# Tuning a nanobody against a Sphaerochaeta plasmid stabilization protein

The starting design is a 120-residue nanobody that sits across the helices and a neighbouring strand of its target, a plasmid stabilization system protein from Sphaerochaeta. All structures and binding outcomes here are computed predictions, not measurements.

Target sequence: MIENVRYTDQFILDVSQVVRYISHVLDNTNAAQRLITSIEKAIENRTSNPEGFEPVHTCKVRQYLYYRIYIKHFTLYYIVIDGTMELRRFISSSRDYSKLL

Starting binder sequence: DVQLVESGGGLVQPGGSLRLSCAASGDISSFALVGWYRQAPGKQRELVATIPNSGRLEYADSVKGRFTISRDNAKNTVYLQMNSLRPEDTAVYYCNALRMSSTGRIRDYWGQGTLVTVSS

Here is the predicted structure of the unmutated complex.
Amino acid sequence: MIENVRYTDQFILDVSQVVRYISHVLDNTNAAQRLITSIEKAIENRTSNPEGFEPVHTCKVRQYLYYRIYIKHFTLYYIVIDGTMELRRFISSSRDYSKLL
Amino acid sequence: DVQLVESGGGLVQPGGSLRLSCAASGDISSFALVGWYRQAPGKQRELVATIPNSGRLEYADSVKGRFTISRDNAKNTVYLQMNSLRPEDTAVYYCNALRMSSTGRIRDYWGQGTLVTVSS
């Protein structure tokens, strides 16, 4: 069971850029709010079993296994440390995540 | 539940300076990212500068070396120091703050904006 959610600086920037783009470049605050709500719900739903899904395949040896959640056209990447779900990236699902993780 | 209030805008001559302030009604140290955006007439709103709680400050290329973002958590205020102002800096400047809670809640707040006019 996850006790806390933590956010890296890059994750915060990723989300801010997308939300700002939808709200003010596309002038669609409703769509931006719906995306925020989808992110929140996806996080909440995953906290009950954050490691019960297939880890992200990587060519690099890493200290922590990466996991992912698909949210609309985006993918949220996270790790789990000591009961904390640490959110690390929120990027377009079409991008090559191997260079961004 | 949180209000952001910008101040410090006005009319200034080219080459002049202004300091914008963004006062928050809540604890600004709880915001993950605070930033300044601007919108000139007939243009899209664009990023000017951001300051996270930790990590690297970000500036638009057009303002690097002229603008400085800073925060004073004790005063719940974020500042934008604008030096060497140019007519193309004329815009409404908006403060933005993003809060992300330890329970997964995300809140995005915007101020009402402050007008900066740079003209002779």
């Amino acid at each position: 069971m996850i006790e806390n959610v933590r956010y890296t600086d890059q994750f915060i920037l990723d989300v801010s850029q997308v939300v700002r783009y939808i709200s003010h470049v596309l002038d669609n605050t409703n769509a931006a709010q719906r995306l925020i709500t989808s992110i929140e719900k996806a996080i909440e739903n995953r906290t009950s079993n954050p490691e019960g899904f297939e880890p992200v395949h990587t060519c690099k040896v890493r200290q922590y296994l990466y996991y992912r959640i698909y949210i609309k056209h985006f993918t949220l990447y996270y790790i789990v440390i000591d009961g904390t779900m640490e959110l690390r990236r929120f990027i377009s699902s079409s991008r090559d995540y191997s260079k961004l993780l | 539940d949180v209000q952001l209030v910008e101040s410090g805008g006005g009319l200034v001559q080219p080459g002049g300076s202004l300091r914008l302030s963004c006062a928050a009604s809540g604890d600004i140290s709880s915001f993950a990212l605070v930033g300044w955006y601007r919108q000139a007439p007939g243009k899209q709103r664009e990023l000017v500068a951001t300051i996270p709680n930790s990590g690297r400050l970000e500036y638009a290329d057009s303002v690097k070396g002229r603008f400085t973002i800073s925060r004073d958590n004790a005063k719940n205020t974020v500042y934008l120091q604008m030096n060497s102002l140019r007519p193309e800096d004329t815009a409404v400047y908006y403060c933005n703050a993003l809060r992300m809670s330890s329970t997964g809640r995300i809140r995005d707040y915007w101020g009402q904006g402050t007008l900066v006019t740079v003209s002779s």

Numbering runs sequentially along each chain, not by an antibody scheme. The binder's CDR3 loop reaches the target strand at V5 and Y7, along with helical residues including F11, V15, I36 and E40. CDR1 rests on target I12 and L13, CDR2 hydrogen-bonds to D9, and the framework meets R20, H24 and V25.

Each mutant is compared with the parent sequence, the best design up to that point. All mutations are in the binder.

## 1. Positions 53 and 102

What happens with N to S at position 53 and S to T at position 102? N53 has no stable target contact, while S102 shares a backbone hydrogen bond with target V5.

Result: The pair is expected to help, and this mutant becomes the parent sequence. T102 keeps the bond and also rests against target N4, S53 stays free, and binder Y37 gains a hydrogen bond to target R20. Threonine's extra methyl may add packing, but neither mutation is tested alone.

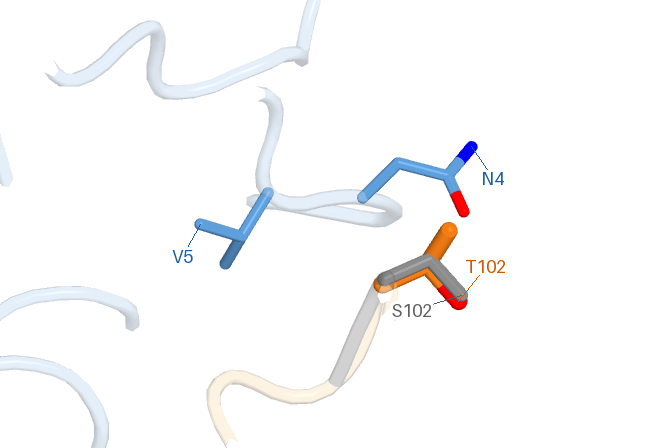
S to T at position 102, with the old side chain gray, the new one orange, and target N4 and V5 blue. Dashes in these pictures mark polar contacts in a single prediction; the text goes by what most predictions agree on, which may be fewer bonds.

## 2. Positions 32 and 104

How about A to G at position 32 with G to A at position 104? A32 leans on target I12, and G104 grazes target V5, Y7, E40 and I43.

Result: This is expected to hurt, so the parent sequence stays. No reliable binding arrangement is predicted. Losing a methyl beside target I12 could cost packing, and adding one at position 104 could crowd the loop.

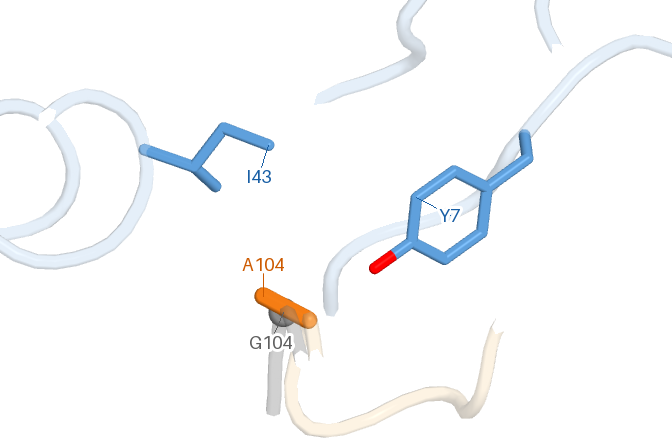
G to A at position 104, near target Y7 and I43.

## 3. Position 100

What does M to T at position 100 do? The methionine nestles among target Y7, F11, I12 and V15.

Result: The mutation is expected to hurt badly and is dropped. The binder can no longer be placed with confidence. Short, branched and partly polar, threonine probably cannot fill this hydrophobic patch as methionine does.

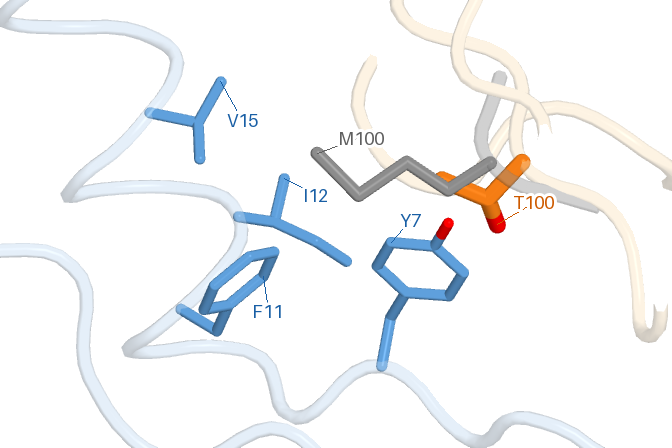
M to T at position 100, with target Y7, F11, I12 and V15.

## 4. Positions 33 and 56

What comes of L to F at position 33 plus R to K at position 56? L33 lies against target I12 and L13, while R56 only brushes target D9.

Result: Together they are expected to hurt a great deal, and neither is kept. No dependable complex emerges. A rigid ring may fit poorly against the helix, though the lysine could also contribute.

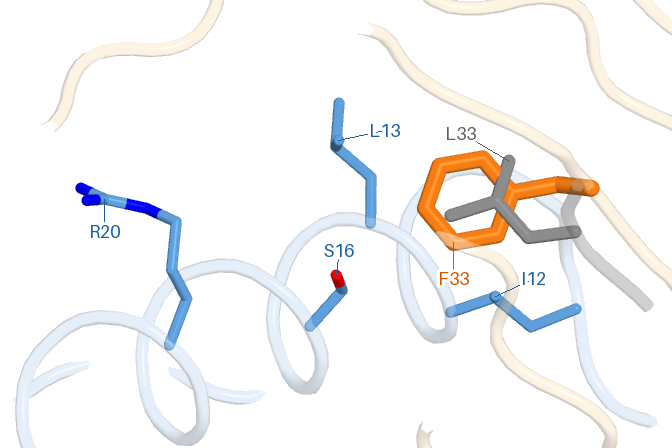
L to F at position 33, facing target I12, L13, S16 and R20.

## 5. Position 100

How does M to R at position 100 fare? Here again, the original side chain contacts target Y7, F11, I12 and V15.

Result: Arginine is expected to hurt severely, so methionine stays. The modelled placement is unreliable. Arginine has the length, but burying its charge among hydrophobic residues is likely costly.

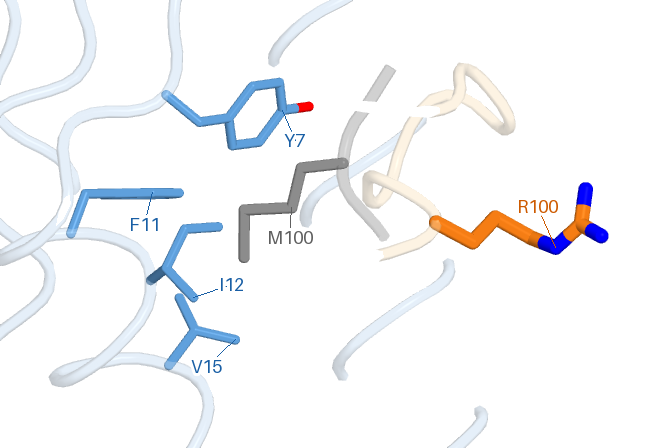
M to R at position 100, with target Y7, F11, I12 and V15.

## 6. Positions 53, 99 and 102

What about S to N at position 53, R to Y at position 99 and T to S at position 102? Neither S53 nor R99 consistently touches the target. T102 contacts target N4 and bonds to the backbone of V5.

Result: The combination is expected to help greatly and becomes the parent sequence. N53 and Y99 make no lasting contact, S102 keeps only the V5 bond, and binder G55 loses a backbone hydrogen bond to target D9.

Two of these mutations restore starting residues, leaving Y99 as the only difference from the start and the apparent source of the gain. The contacts do not explain it, though tyrosine might steady CDR3.

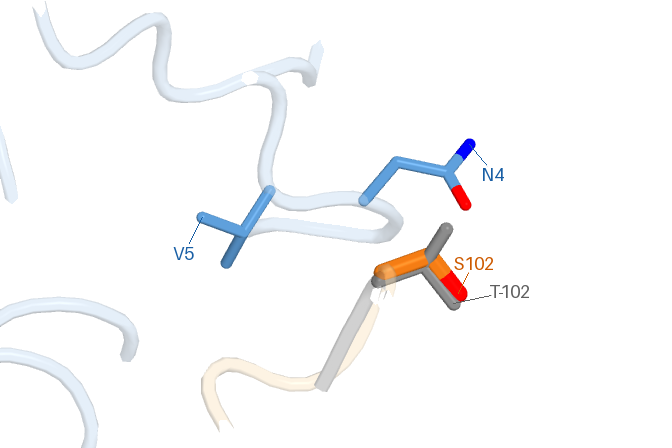
T to S at position 102, beside target N4 and V5.

## 7. Position 54

What is the effect of S to K at position 54? In this parent sequence, S54 just grazes target D9.

Result: Little change is expected, and serine remains. K54 also only grazes D9, while binder L47 picks up contact with target R20. The opposite charges form no salt bridge, perhaps because lysine stays mobile.

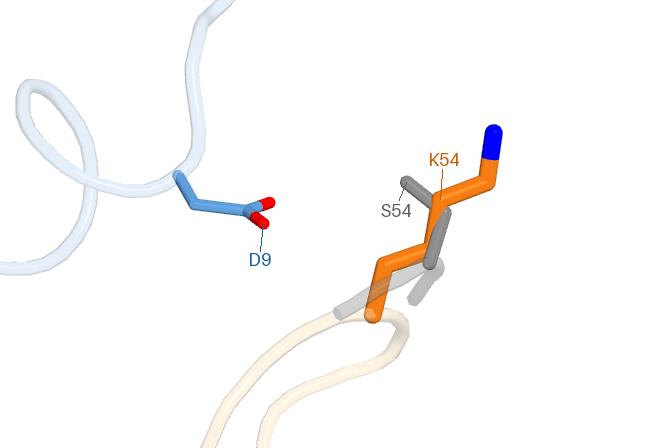
S to K at position 54, near target D9.

## 8. Positions 33 and 54

What follows from L to V at position 33 and S to P at position 54? L33 rests on target I12, and S54 lightly touches target D9.

Result: These mutations are expected to hurt sharply and are discarded. The prediction settles on no trustworthy arrangement. Valine may be too short to reach I12, or proline may distort CDR2.

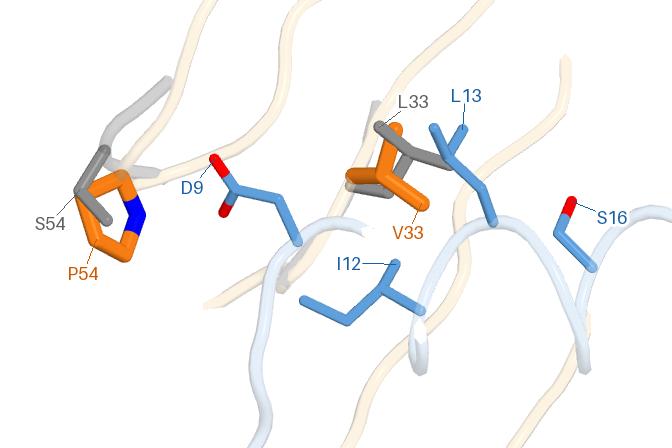
L to V at position 33 and S to P at position 54, with target D9, I12, L13 and S16.

## 9. Positions 32, 33 and 102

How does the binder take A to Y at position 32, L to H at position 33 and S to H at position 102? A32 and L33 both contact target I12, and S102 pairs with the backbone of target V5.

Result: Expected to hurt heavily, the set is left behind. With no reliable complex to inspect, plausible causes include tyrosine's bulk and histidine's polarity beside the hydrophobic I12.

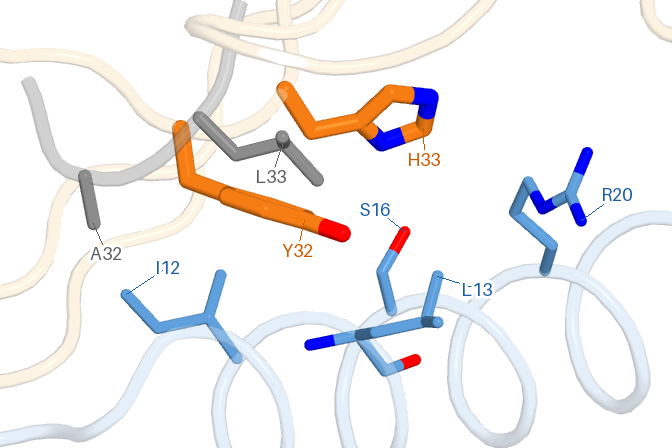
A to Y at position 32 and L to H at position 33, with target I12, L13, S16 and R20.

## 10. Positions 96, 100 and 104

What about N to Y at position 96, M to Y at position 100 and G to T at position 104? N96 hydrogen-bonds to target R20, M100 occupies the hydrophobic patch, and G104 skims target V5, Y7, E40 and I43.

Result: The trio is expected to hurt greatly, and the parent sequence stands. The binder's position becomes uncertain. All three residues grow, so crowding is plausible, but none can be singled out.

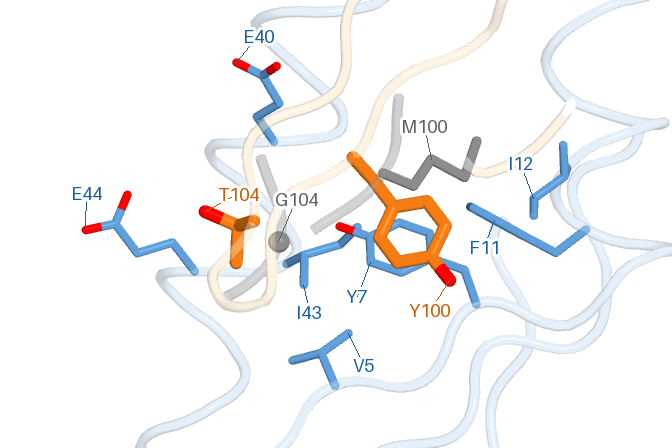
M to Y at position 100 and G to T at position 104, with target residues including Y7, F11, I12 and I43.

## 11. Position 52

What does P to L at position 52 do? The proline makes only glancing contact with target D9.

Result: Leucine is expected to help a great deal and joins the parent sequence. L52 presses against target D9, I12 and L13. Binder R56 now packs against target D9 and binder E58 against target L13, while binder Y37 hydrogen-bonds to target S16. Leucine probably covers hydrophobic helix surface that proline cannot reach.

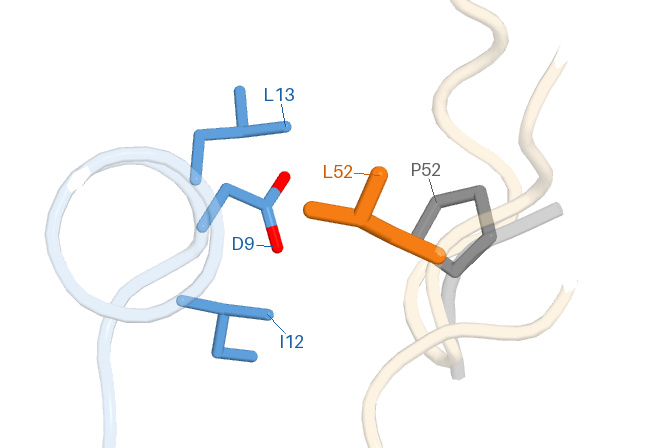
P to L at position 52, with target D9, I12 and L13.

## 12. Positions 32, 100 and 108

How do A to I at position 32, M to F at position 100 and D to Q at position 108 fare? A32 touches target I12, M100 sits in its patch, and D108 forms a salt bridge with target R20.

Result: They are expected to hurt and are not retained. I32 and F100 keep their predecessors' partners, but Q108 merely brushes target V19 and S23. Binder W110 also loses target R20, although binder R56 gains target L13. A looser hold on R20 may explain the decline, but the mutations are not separated.

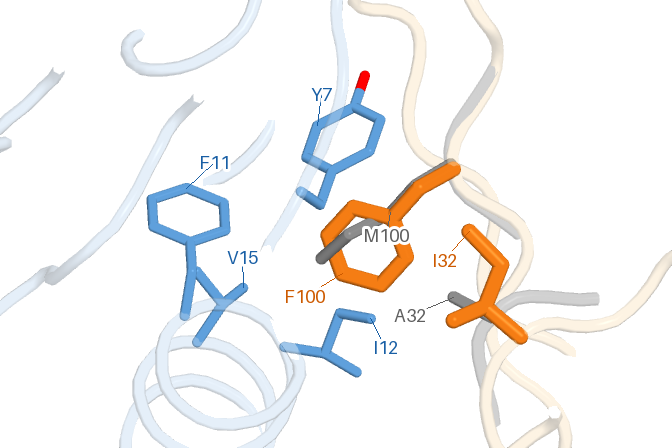
M to F at position 100 and A to I at position 32, with target Y7, F11, I12 and V15.

## 13. Position 102

What happens with S to N at position 102? The serine's backbone hydrogen-bonds to that of target V5.

Result: The swap is expected to be neutral, so S102 stays. N102 makes the same bond, which probably depends little on the side chain.

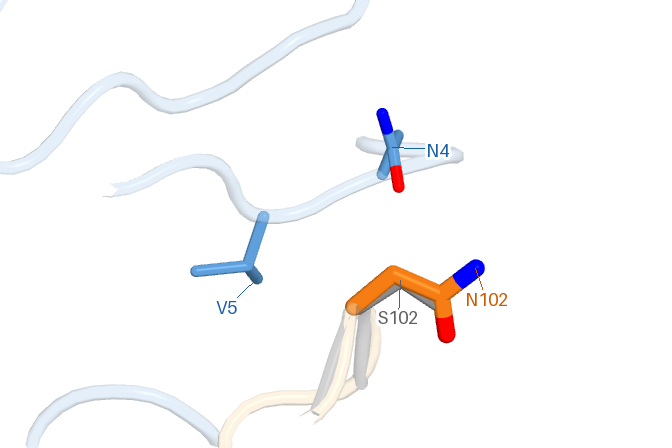
S to N at position 102, beside target N4 and V5.

## 14. Positions 52 and 58

What about L to F at position 52 with E to D at position 58? L52 covers target D9, I12 and L13, and E58 also reaches L13.

Result: No real difference is expected, and the parent sequence is kept. F52 holds all three contacts, the shorter D58 loses steady contact, and binder R105 gives up its salt bridge to target E40. Position 52 seems to accept either large hydrophobic residue.

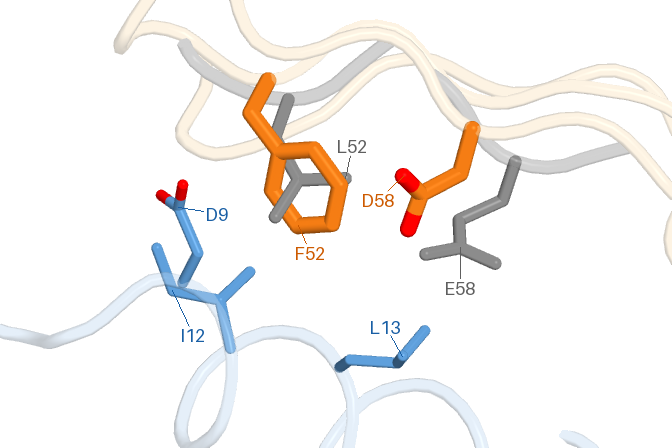
L to F at position 52 and E to D at position 58, with target D9, I12 and L13.

## 15. Positions 101, 102 and 106

What comes of S to G at position 101, S to T at position 102 and I to F at position 106? Their backbones hydrogen-bond to target Y7, V5 and E40 respectively, and I106 also lies against target I36, I39 and E40.

Result: This set is expected to hurt badly and is rejected. The backbone bonds survive, but F106 now contacts target Y7 and V15 as well as I36 and I39. Binder M100 loses target V15, and binder R105 loses its E40 salt bridge. The ring may intrude on methionine's space, though glycine could also loosen the loop.

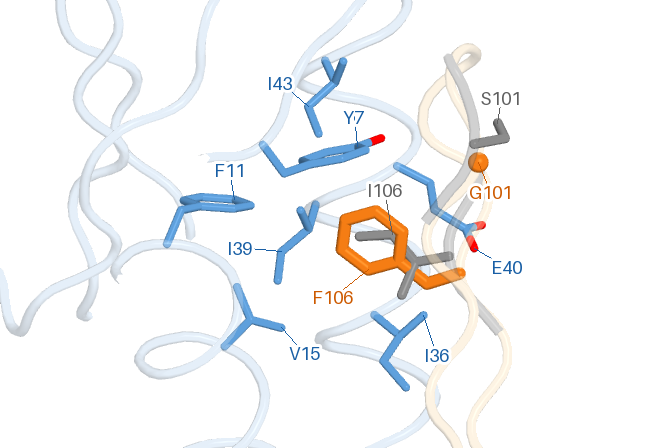
I to F at position 106 and S to G at position 101, with target residues including Y7, V15, I36, I39 and E40.

## 16. Positions 33, 58 and 96

How about L to M at position 33, E to I at position 58 and N to L at position 96? L33 contacts target I12, E58 contacts target L13, and N96 hydrogen-bonds to target R20.

Result: They are expected to neither help nor hurt, leaving the parent sequence in place. M33 reaches target I12 and S16, while I58 and L96 only graze the former partners. Binder L52, R56 and R105 lose interactions with target I12, D9 and E40 respectively. Flexible methionine may compensate, but the contacts do not clearly explain the tie.

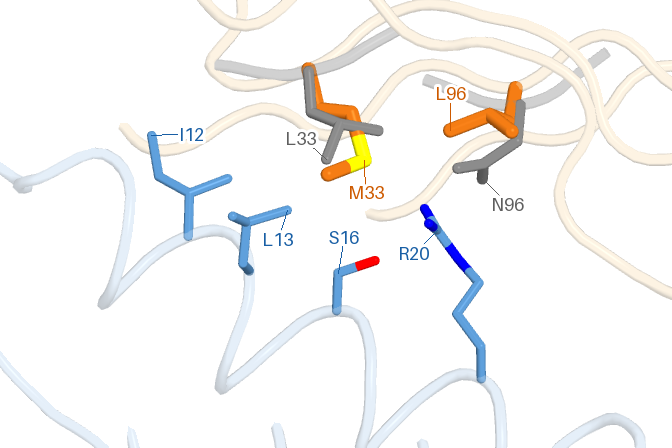
L to M at position 33 and N to L at position 96, with target I12, L13, S16 and R20.

## 17. Positions 54 and 101

What do S to N at position 54 and S to N at position 101 do? In this parent sequence, S54 hydrogen-bonds to target D9, and S101 has a backbone hydrogen bond to target Y7.

Result: Binding is expected to stay about level, and both serines remain. Both bonds persist, suggesting that asparagine can play the same roles. Binder R56 gains a salt bridge to target D9 and binder R45 a backbone hydrogen bond to target R20, while binder L52 loses target I12.

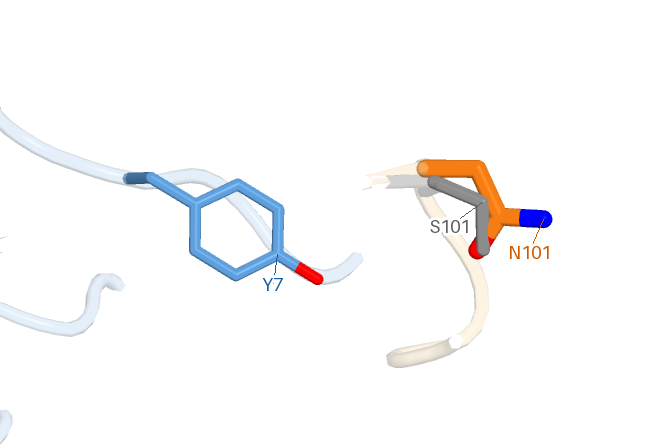
S to N at position 101, beside target Y7.

## The best design and what this target wants

The best design is mutant 11: DVQLVESGGGLVQPGGSLRLSCAASGDISSFALVGWYRQAPGKQRELVATILNSGRLEYADSVKGRFTISRDNAKNTVYLQMNSLRPEDTAVYYCNALYMSSTGRIRDYWGQGTLVTVSS

It differs from the start by P to L at position 52 and R to Y at position 99. It is predicted to bind far better, with a confidently modelled interface.

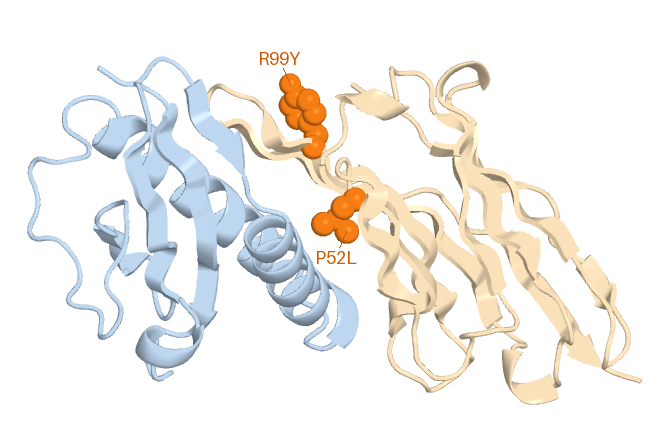
The final complex, with the target pale blue, the binder pale orange and side chains that differ from the start as orange spheres.

The predictions favor hydrophobic coverage of the target around I12. That means leucine, or possibly phenylalanine, at binder position 52, and methionine at 100 among target Y7, F11, I12 and V15. They also favor tyrosine over arginine at 99, despite its lack of steady contact. Combined mutations point more tentatively to alanine at 32, leucine or methionine at 33, glycine at 104 and isoleucine at 106.

Around this core, the favored design pairs binder D108 with target R20, and binder R105 and R107 with target E40. Binder positions 101 and 102 hold the target strand through backbone hydrogen bonds and accept serine or asparagine.

The predictions argue most clearly against a short polar or charged residue at position 100. They also suggest avoiding combinations that enlarge residues 32, 104 or 106, put a ring or a shorter side chain at 33, or give up the salt bridge to target R20.